# Mutational analysis of a nanobody designed against a phage protein

The target is a phage protein, or possibly one domain of it, with the sequence: MKIKLLTDGGYKALEGIKFPVVVDGFEYDGLEHCVGVMGSELLRIGAEDEFMYDAADLSFLVGEECEIVDE

The starting binder is a 123-residue nanobody: QVQLQESGGGLVQAGGSLRLSCAASGQTFSIISMGWFRQAPGKEREFVALINWIDGSTYYADSVQGRFTISRDNAETTVYLQMNSLKPEDTAVYYCAASRSRSAVLESHYLYWGQGTQVTVSS

Predicted complex (target, then binder):
């Protein structure tokens, strides 16, 4: 699914990125208020902590930090 | 915007047990996992245990496997570390931490930190 990131979510690794930016994301099972973005996708858009996010994900609050984008 | 408060630290004899608690407040619905780290004098801070907030799965450092148990309160955003069969080598400041990532064994995966609670294990 496509996620429009609106802010850096408070993550230091994302501070240099210009927002908004559209990324590939996913939903967490049983969690309605957050969506996840894989570390590899964050590195693609310019996140600075490549070793931290190689296999990890970061969550973003829907409404405050991101929007889900229709196809 | 998440605050973590540790409690339960103290002095205990070797072979004894201690239970640490960590209460989270603020925007706690954004937490994906919580964990414990510890730092002994003169050493780097090390991972102890984590619990995934979504599915309840747990992971432990080899040095504590079988002796420590991480758990959570289903009704509250509170995490516990039950420490059994304590050794002098377990003496450290124990830190509670919270992450917005599912897989969070590295310090850099943790966004929120408590102030630490001292655990001292005497011989």
């Amino acid at each position: 699914m496509k996620i429009k990131l609106l802010t850096d979510g408070g993550y230091k690794a994302l501070e240099g990125i210009k927002f908004p930016v559209v990324v590939d994301g996913f939903e967490y099972d049983g969690l309605e208020h957050c969506v996840g973005v894989m570390g590899s996708e964050l590195l693609r858009i310019g996140a600075e902590d490549e070793f931290m996010y190689d296999a990890a994900d970061l969550s973003f609050l829907v409404g405050e930090e991101c929007e889900i984008v229709d196809e | 915007q998440v605050q973590l408060q540790e409690s339960g630290g103290g002095l205990v004899q070797a072979g004894g047990s201690l239970r640490l608690s960590c209460a989270a407040s603020g925007q706690t619905f954004s937490i994906i996992s919580m964990g414990w780290f510890r730092q002994a004098p003169g050493k780097e801070r090390e991972f102890v245990a984590l619990i995934n907030w979504i599915d309840g799965s747990t992971y432990y450092a080899d040095s504590v496997q079988g002796r420590f148990t991480i758990s959570r309160d289903n009704a509250e955003t509170t995490v516990y570390l039950q420490m059994n069969s304590l050794k002098p080598e377990d003496t450290a400041v124990y830190y509670c931490a919270a992450s917005r990532s599912r897989s969070a064994v590295l310090e850099s995966h943790y966004l929120y930190w408590g102030q630490g609670t001292q655990v001292t294990v005497s011989s």

The site combines target strand residues, including Asp57 to Leu61, with loops bearing Tyr11, Tyr28, His33 and Glu65. The binder meets it through its three variable loops, CDR1 to CDR3. Numbering is sequential along each chain and follows no antibody scheme.

All structures and outcomes are model predictions, and experiments might disagree. Each variant mutates the best binder so far, called the parent sequence.

## 1. Positions 30 and 101

This variant changes serine 30 to glycine and serine 101 to phenylalanine. Ser30 in CDR1 grazes target Ser59 and Leu61, while Ser101 in CDR3 hydrogen-bonds to the target's Asp57 backbone.

The binder bearing both mutations is predicted to stick less well than the parent sequence, which is retained. No reliable pose emerges. Phenylalanine lacks serine's hydroxyl and glycine may loosen CDR1, so either could be responsible.

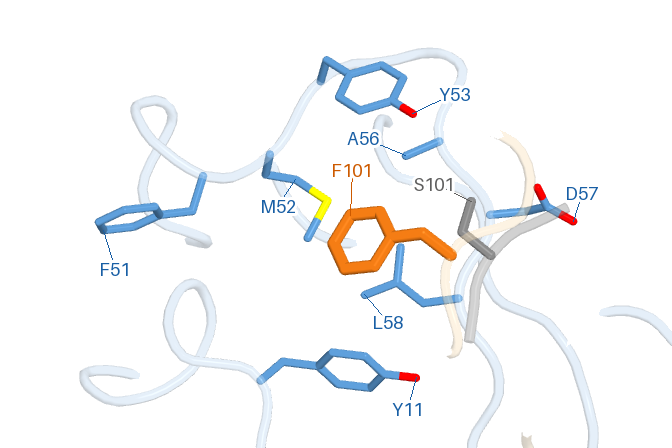
Serine 101 to phenylalanine near target Ala56, Asp57 and Leu58, with the old side chain gray, the new one orange and target residues blue. Here and below, any dashes link polar atoms that lie close in one sampled model; the text follows the consensus of the predictions, so the two can differ.

## 2. Positions 29, 32, 109 and 111

The mutations are phenylalanine 29 to leucine, isoleucine 32 to tyrosine, histidine 109 to tyrosine and leucine 111 to phenylalanine. On the target, Phe29 rests against His33 and Leu61, Ile32 against Tyr28 and Ser59, and Leu111 against Tyr11. His109 only brushes Met52 and Ala56.

The variant is predicted to bind less strongly and is discarded. Its placement is uncertain, but reshaping several packing contacts together may spoil the fit.

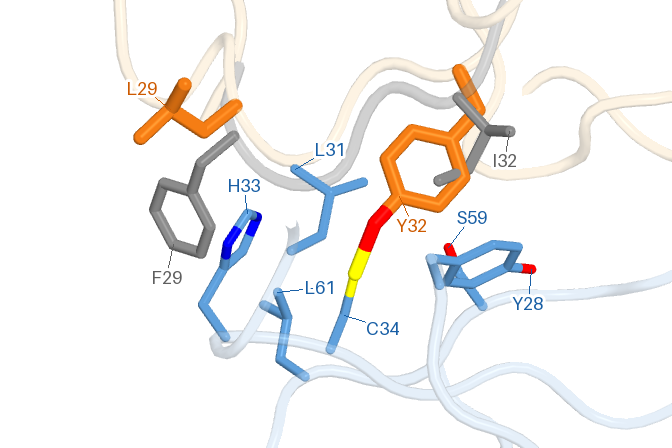
Isoleucine 32 to tyrosine and phenylalanine 29 to leucine near target Tyr28, His33, Ser59 and Leu61.

## 3. Position 100

The single mutation is arginine 100 to threonine. This CDR3 arginine forms a salt bridge with target Glu65, hydrogen-bonds to the target's Gly9 backbone, and both packs against and hydrogen-bonds to target Tyr11 and Ser59.

The predicted effect on binding is strongly negative, so Arg100 stays. The model finds no convincing arrangement. Short, uncharged threonine presumably cannot reach the partners that arginine's long chain and guanidinium group connect.

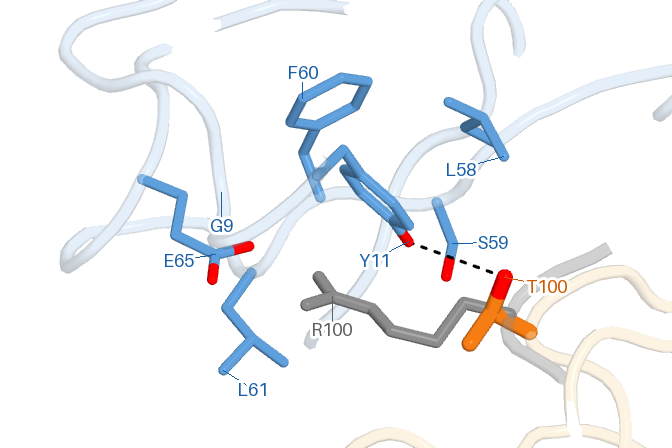
Arginine 100 to threonine near target Gly9, Tyr11, Ser59 and Glu65.

## 4. Position 32

This variant changes isoleucine 32 to proline, replacing a CDR1 side chain that lies against target Tyr28 and Ser59.

It shows poorer predicted binding and is set aside. No dependable pose is available, though proline probably offers less packing surface and may distort the loop.

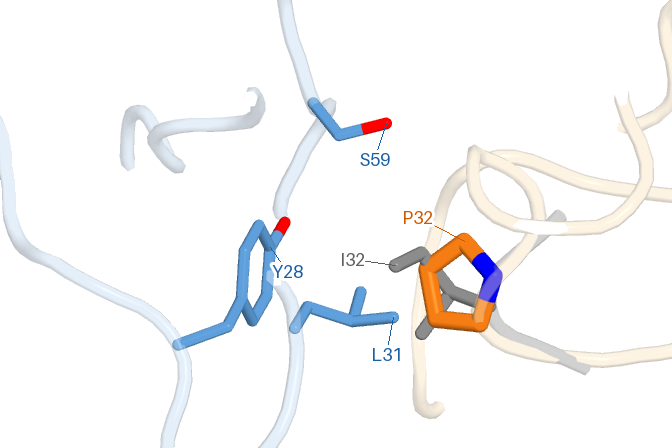
Isoleucine 32 to proline near target Tyr28, Leu31 and Ser59.

## 5. Positions 29, 100, 101 and 103

The mutations are phenylalanine 29 to glycine, arginine 100 to serine, serine 101 to lysine and serine 103 to aspartate. Phe29 contacts target His33 and Leu61, Arg100 holds its polar network, Ser101 bonds to target Asp57, and Ser103 skims target Ala56.

This binder is expected to stick far less well than the parent sequence, which stands. The complex cannot be modelled reliably. Losing Arg100 may suffice to explain this, and a neighbouring lysine apparently cannot compensate.

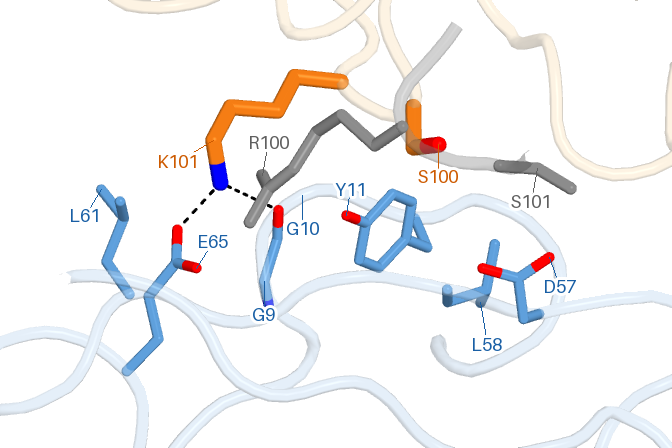
Arginine 100 to serine and serine 101 to lysine near target Gly9, Tyr11, Asp57 and Glu65.

## 6. Position 32

Here the mutation is isoleucine 32 to tryptophan, again at the contact with target Tyr28 and Ser59.

The variant is predicted to bind less strongly, and Ile32 is kept. Its pose is unresolved, but the indole may be too bulky. Together with proline, it suggests that this spot prefers isoleucine's size and shape.

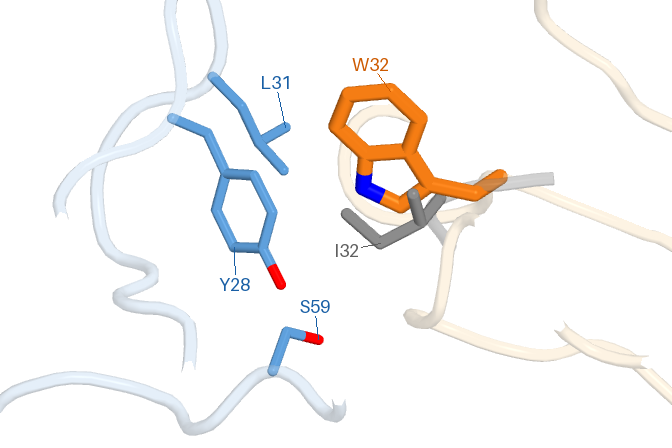
Isoleucine 32 to tryptophan near target Tyr28, Leu31 and Ser59.

## 7. Positions 29, 101, 102 and 109

This variant combines phenylalanine 29 to tryptophan, serine 101 to tyrosine, arginine 102 to methionine and histidine 109 to tryptophan. Arg102 lies against target Phe26, Tyr28 and Asp57, holding the last by a salt bridge and a backbone hydrogen bond. Phe29, Ser101 and His109 make the contacts described above.

The computed effect on binding is negative, and the parent sequence is unchanged. No trustworthy pose results. Three enlarged side chains might crowd the interface, but no single cause can be assigned.

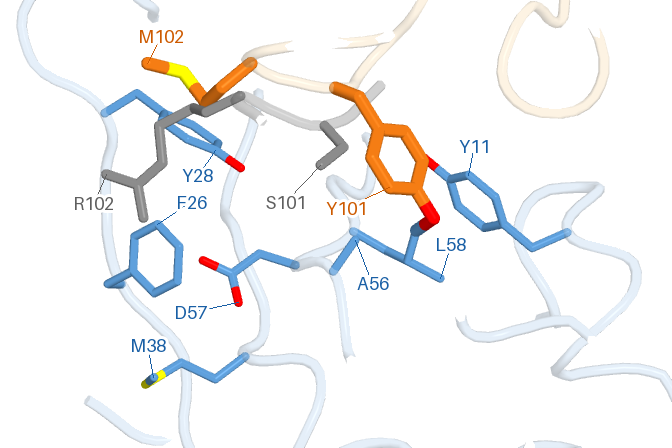
Serine 101 to tyrosine and arginine 102 to methionine near target Phe26, Tyr28 and Asp57.

## 8. Positions 30, 100, 102 and 111

The mutations are serine 30 to asparagine, arginine 100 to glutamate, arginine 102 to asparagine and leucine 111 to isoleucine. The arginines pair with target Glu65 and Asp57, Ser30 grazes the target strand, and Leu111 contacts target Tyr11.

The variant shows much poorer predicted binding and is dropped. It has no clear binding mode. Both salt bridges become impossible, and the binder's Glu100 would probably repel target Glu65.

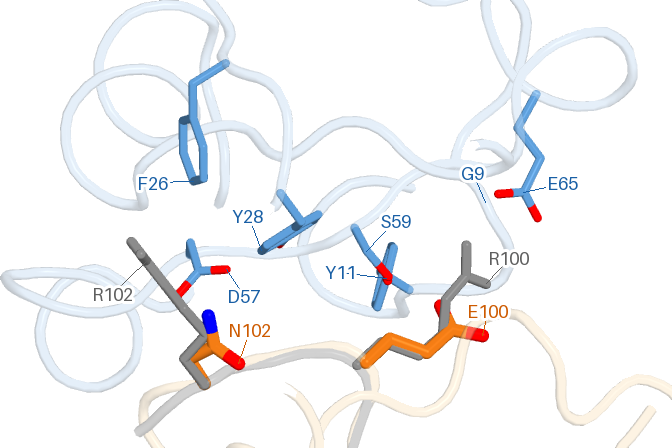
Arginine 100 to glutamate and arginine 102 to asparagine, superimposed on the parent's pose near target Tyr11, Tyr28, Asp57 and Glu65.

## 9. Positions 29, 106, 108 and 109

This variant combines phenylalanine 29 to tyrosine, leucine 106 to arginine, serine 108 to isoleucine and histidine 109 to leucine. Phe29 packs against target His33 and Leu61. In CDR3, Leu106 and Ser108 lack persistent contacts, and His109 brushes target Met52 and Ala56.

The resulting binder is predicted to stick better and becomes the parent sequence. Tyr29 retains target Leu61 and hydrogen-bonds through its backbone to target His33. Arg106 packs against and hydrogen-bonds to target Tyr53, while Ile108 meets target Phe51 and Leu109 meets target Ala56. Covering this largely hydrophobic patch plausibly explains the gain, although no mutation is tested alone.

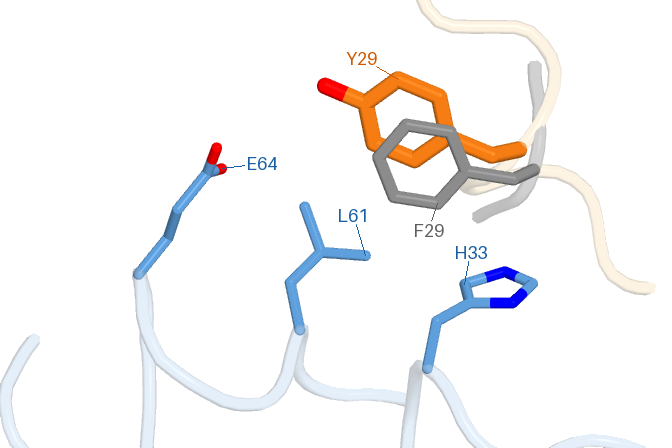
Phenylalanine 29 to tyrosine near target His33, Leu61 and Glu64.

## 10. Position 30

The mutation is serine 30 to threonine, at a residue in marginal contact with target Ser59 and Leu61.

The variant is expected to bind about as strongly as the parent sequence, which is retained. Thr30 packs against target Leu61, but one extra methyl group seemingly buries too little surface to matter.

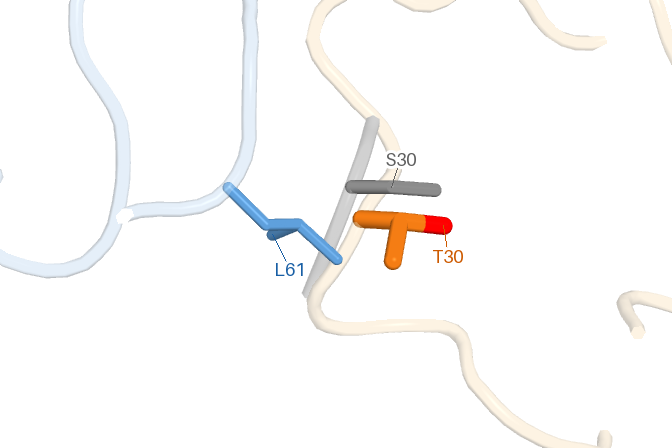
Serine 30 to threonine beside target Leu61.

## 11. Position 100

This variant changes arginine 100 to isoleucine. In the current parent sequence, Arg100 still links target Gly9, Tyr11, Ser59 and Glu65.

The modelled effect on binding is strongly negative, and the mutation is rejected. The binder cannot be placed with confidence. Isoleucine might pack against target Tyr11, but it supplies neither charge nor side-chain hydrogen bonds.

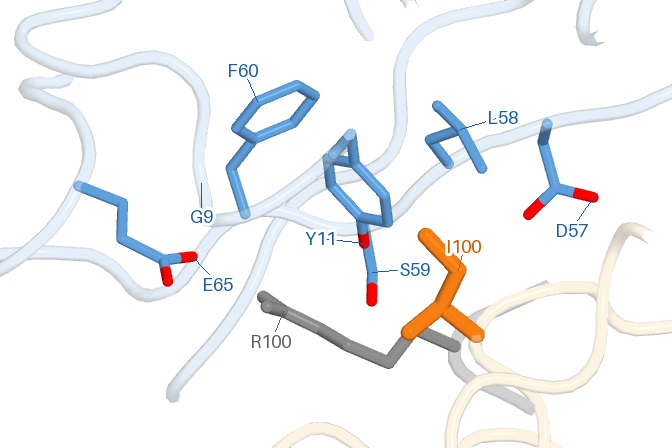
Arginine 100 to isoleucine, overlaid on the parent's pose near target Gly9, Tyr11, Ser59 and Glu65.

## 12. Positions 29, 54, 103 and 111

The mutations are tyrosine 29 to threonine, isoleucine 54 to valine, serine 103 to threonine and leucine 111 to serine. On the target, Tyr29 engages His33 and Leu61, the CDR2 residue Ile54 covers Tyr28 and Leu31, Ser103 grazes Asp57, and Leu111 contacts Tyr11.

The variant shows poorer predicted binding and is not kept. Thr29 holds target His33 but loses Leu61, Val54 holds target Leu31 but loses Tyr28, and Ser111 releases target Tyr11. The lost packing probably outweighs a new hydrogen bond from Thr103 to the target's Ala55 backbone.

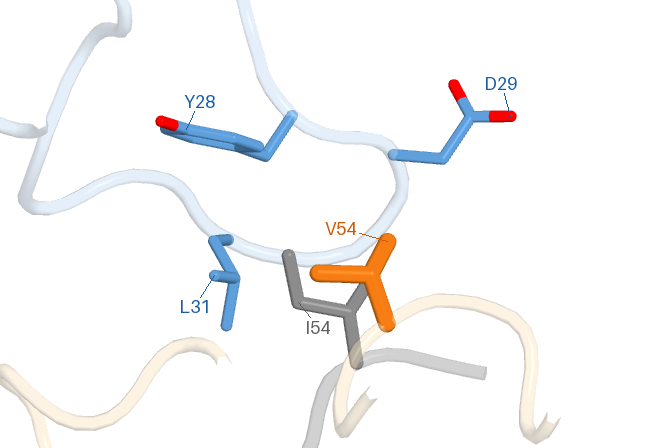
Isoleucine 54 to valine near target Tyr28, Asp29 and Leu31.

## 13. Positions 102 and 105

This variant changes arginine 102 to phenylalanine and valine 105 to phenylalanine. Arg102 packs against target Phe26 and Tyr28 and makes its salt bridge and backbone hydrogen bond with target Asp57. Val105 has no lasting contact.

The binder bearing both is expected to stick better and becomes the parent sequence. Phe102 keeps target Tyr28 and the backbone bond, giving up Phe26 and the salt bridge, while Phe105 makes no stable contact. Ser103 gains a backbone hydrogen bond to target Asp57 as Ser101 loses its bond there, and Ile32 leaves target Ser59. Aromatic packing against Tyr28 may help, but the contacts do not clearly explain the gain or apportion it.

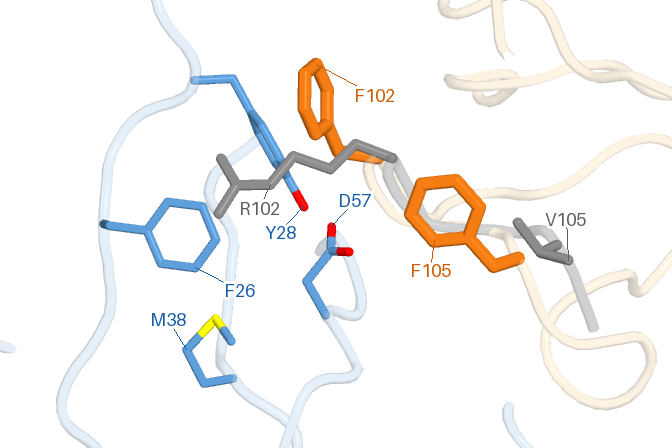
Arginine 102 to phenylalanine and valine 105 to phenylalanine, with target Phe26, Tyr28, Met38 and Asp57.

## 14. Positions 32, 106, 108 and 109

The mutations are isoleucine 32 to tyrosine, arginine 106 to leucine, isoleucine 108 to serine and leucine 109 to phenylalanine. Ile32 now contacts target Tyr28 and Leu31. The other three all pack against target Tyr53, with Ile108 also reaching target Phe51 and Leu109 target Ala56.

The variant is predicted to bind far less strongly and is discarded. No credible pose is found. It undoes two mutations from variant 9 and enlarges the sensitive position 32, and both changes may contribute.

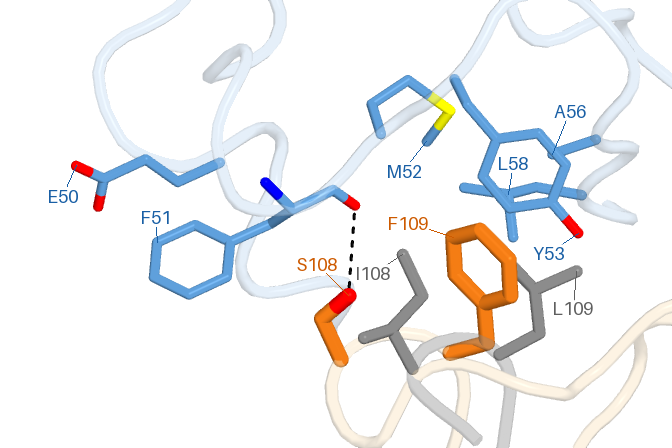
Leucine 109 to phenylalanine and isoleucine 108 to serine near target Phe51, Tyr53 and Ala56.

## 15. Position 30

Here the mutation is serine 30 to leucine. Ser30 makes only glancing contact with target Ser59.

The predicted effect on binding is positive, and this variant becomes the parent sequence. Leu30 packs against target Leu61. Threonine also reaches that residue without benefit, so the gain likely reflects leucine's larger nonpolar surface.

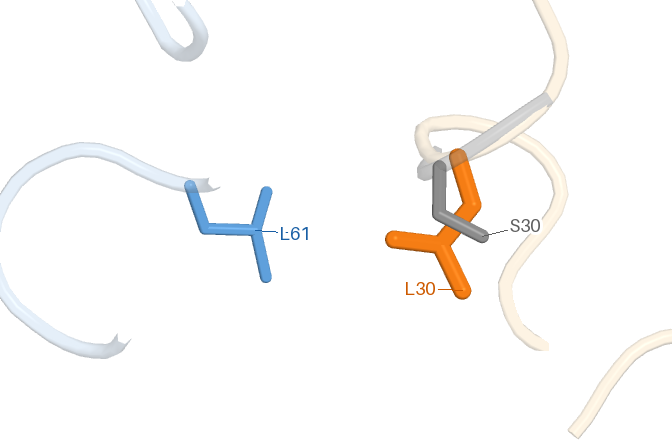
Serine 30 to leucine beside target Leu61.

## 16. Position 100

This variant changes arginine 100 to valine, at the centre of the network with target Gly9, Tyr11, Ser59 and Glu65.

It shows much poorer predicted binding, so Arg100 remains. The pose is indeterminate. Like threonine and isoleucine, valine presumably lacks the necessary reach and charge.

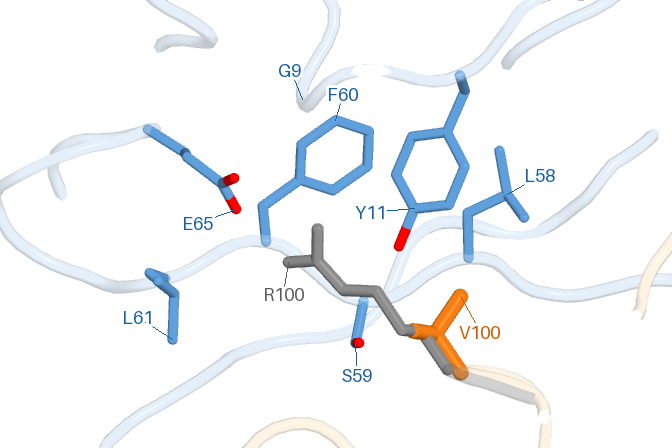
Arginine 100 to valine, placed on the parent's pose near target Gly9, Tyr11, Ser59 and Glu65.

## What the target favors

The best design is variant 15, which also carries the mutations of variants 9 and 13: QVQLQESGGGLVQAGGSLRLSCAASGQTYLIISMGWFRQAPGKEREFVALINWIDGSTYYADSVQGRFTISRDNAETTVYLQMNSLKPEDTAVYYCAASRSFSAFREILYLYWGQGTQVTVSS

It is predicted to bind far better than the starting nanobody, with moderate confidence in the modelled interface.

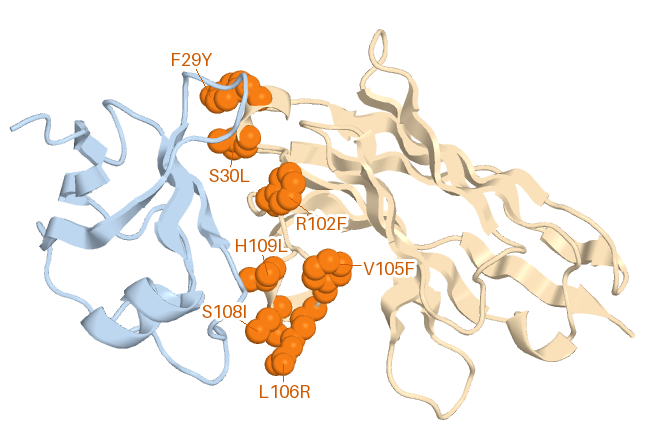
The final complex, with the target pale blue, the binder pale orange and side chains that differ from the start as orange spheres.

Above all, the predictions favor arginine at binder position 100, joining target Gly9, Tyr11, Ser59 and Glu65. Every variant lacking it fares far worse. Beside it, Ser101, Phe102 and Ser103 all hydrogen-bond to target Asp57 in the final model, and a salt bridge from position 102 appears dispensable.

Around this polar core, the predictions favor hydrophobic packing. Tyr29 and Leu30 cover target Leu61, while Ile32, Ile54 and Phe102 surround target Tyr28. Arg106, Ile108 and Leu109 engage target Phe51, Tyr53 and Ala56, and Leu111 rests on target Tyr11. Of the adopted mutations, only Leu30 has an individually isolated benefit.

The models argue against replacing Arg100 or putting proline or tryptophan at position 32. Less certainly, because the evidence comes from combined mutations, they disfavor large residues at 101, tyrosine at 32 and smaller side chains at 29, 54, 108 and 111.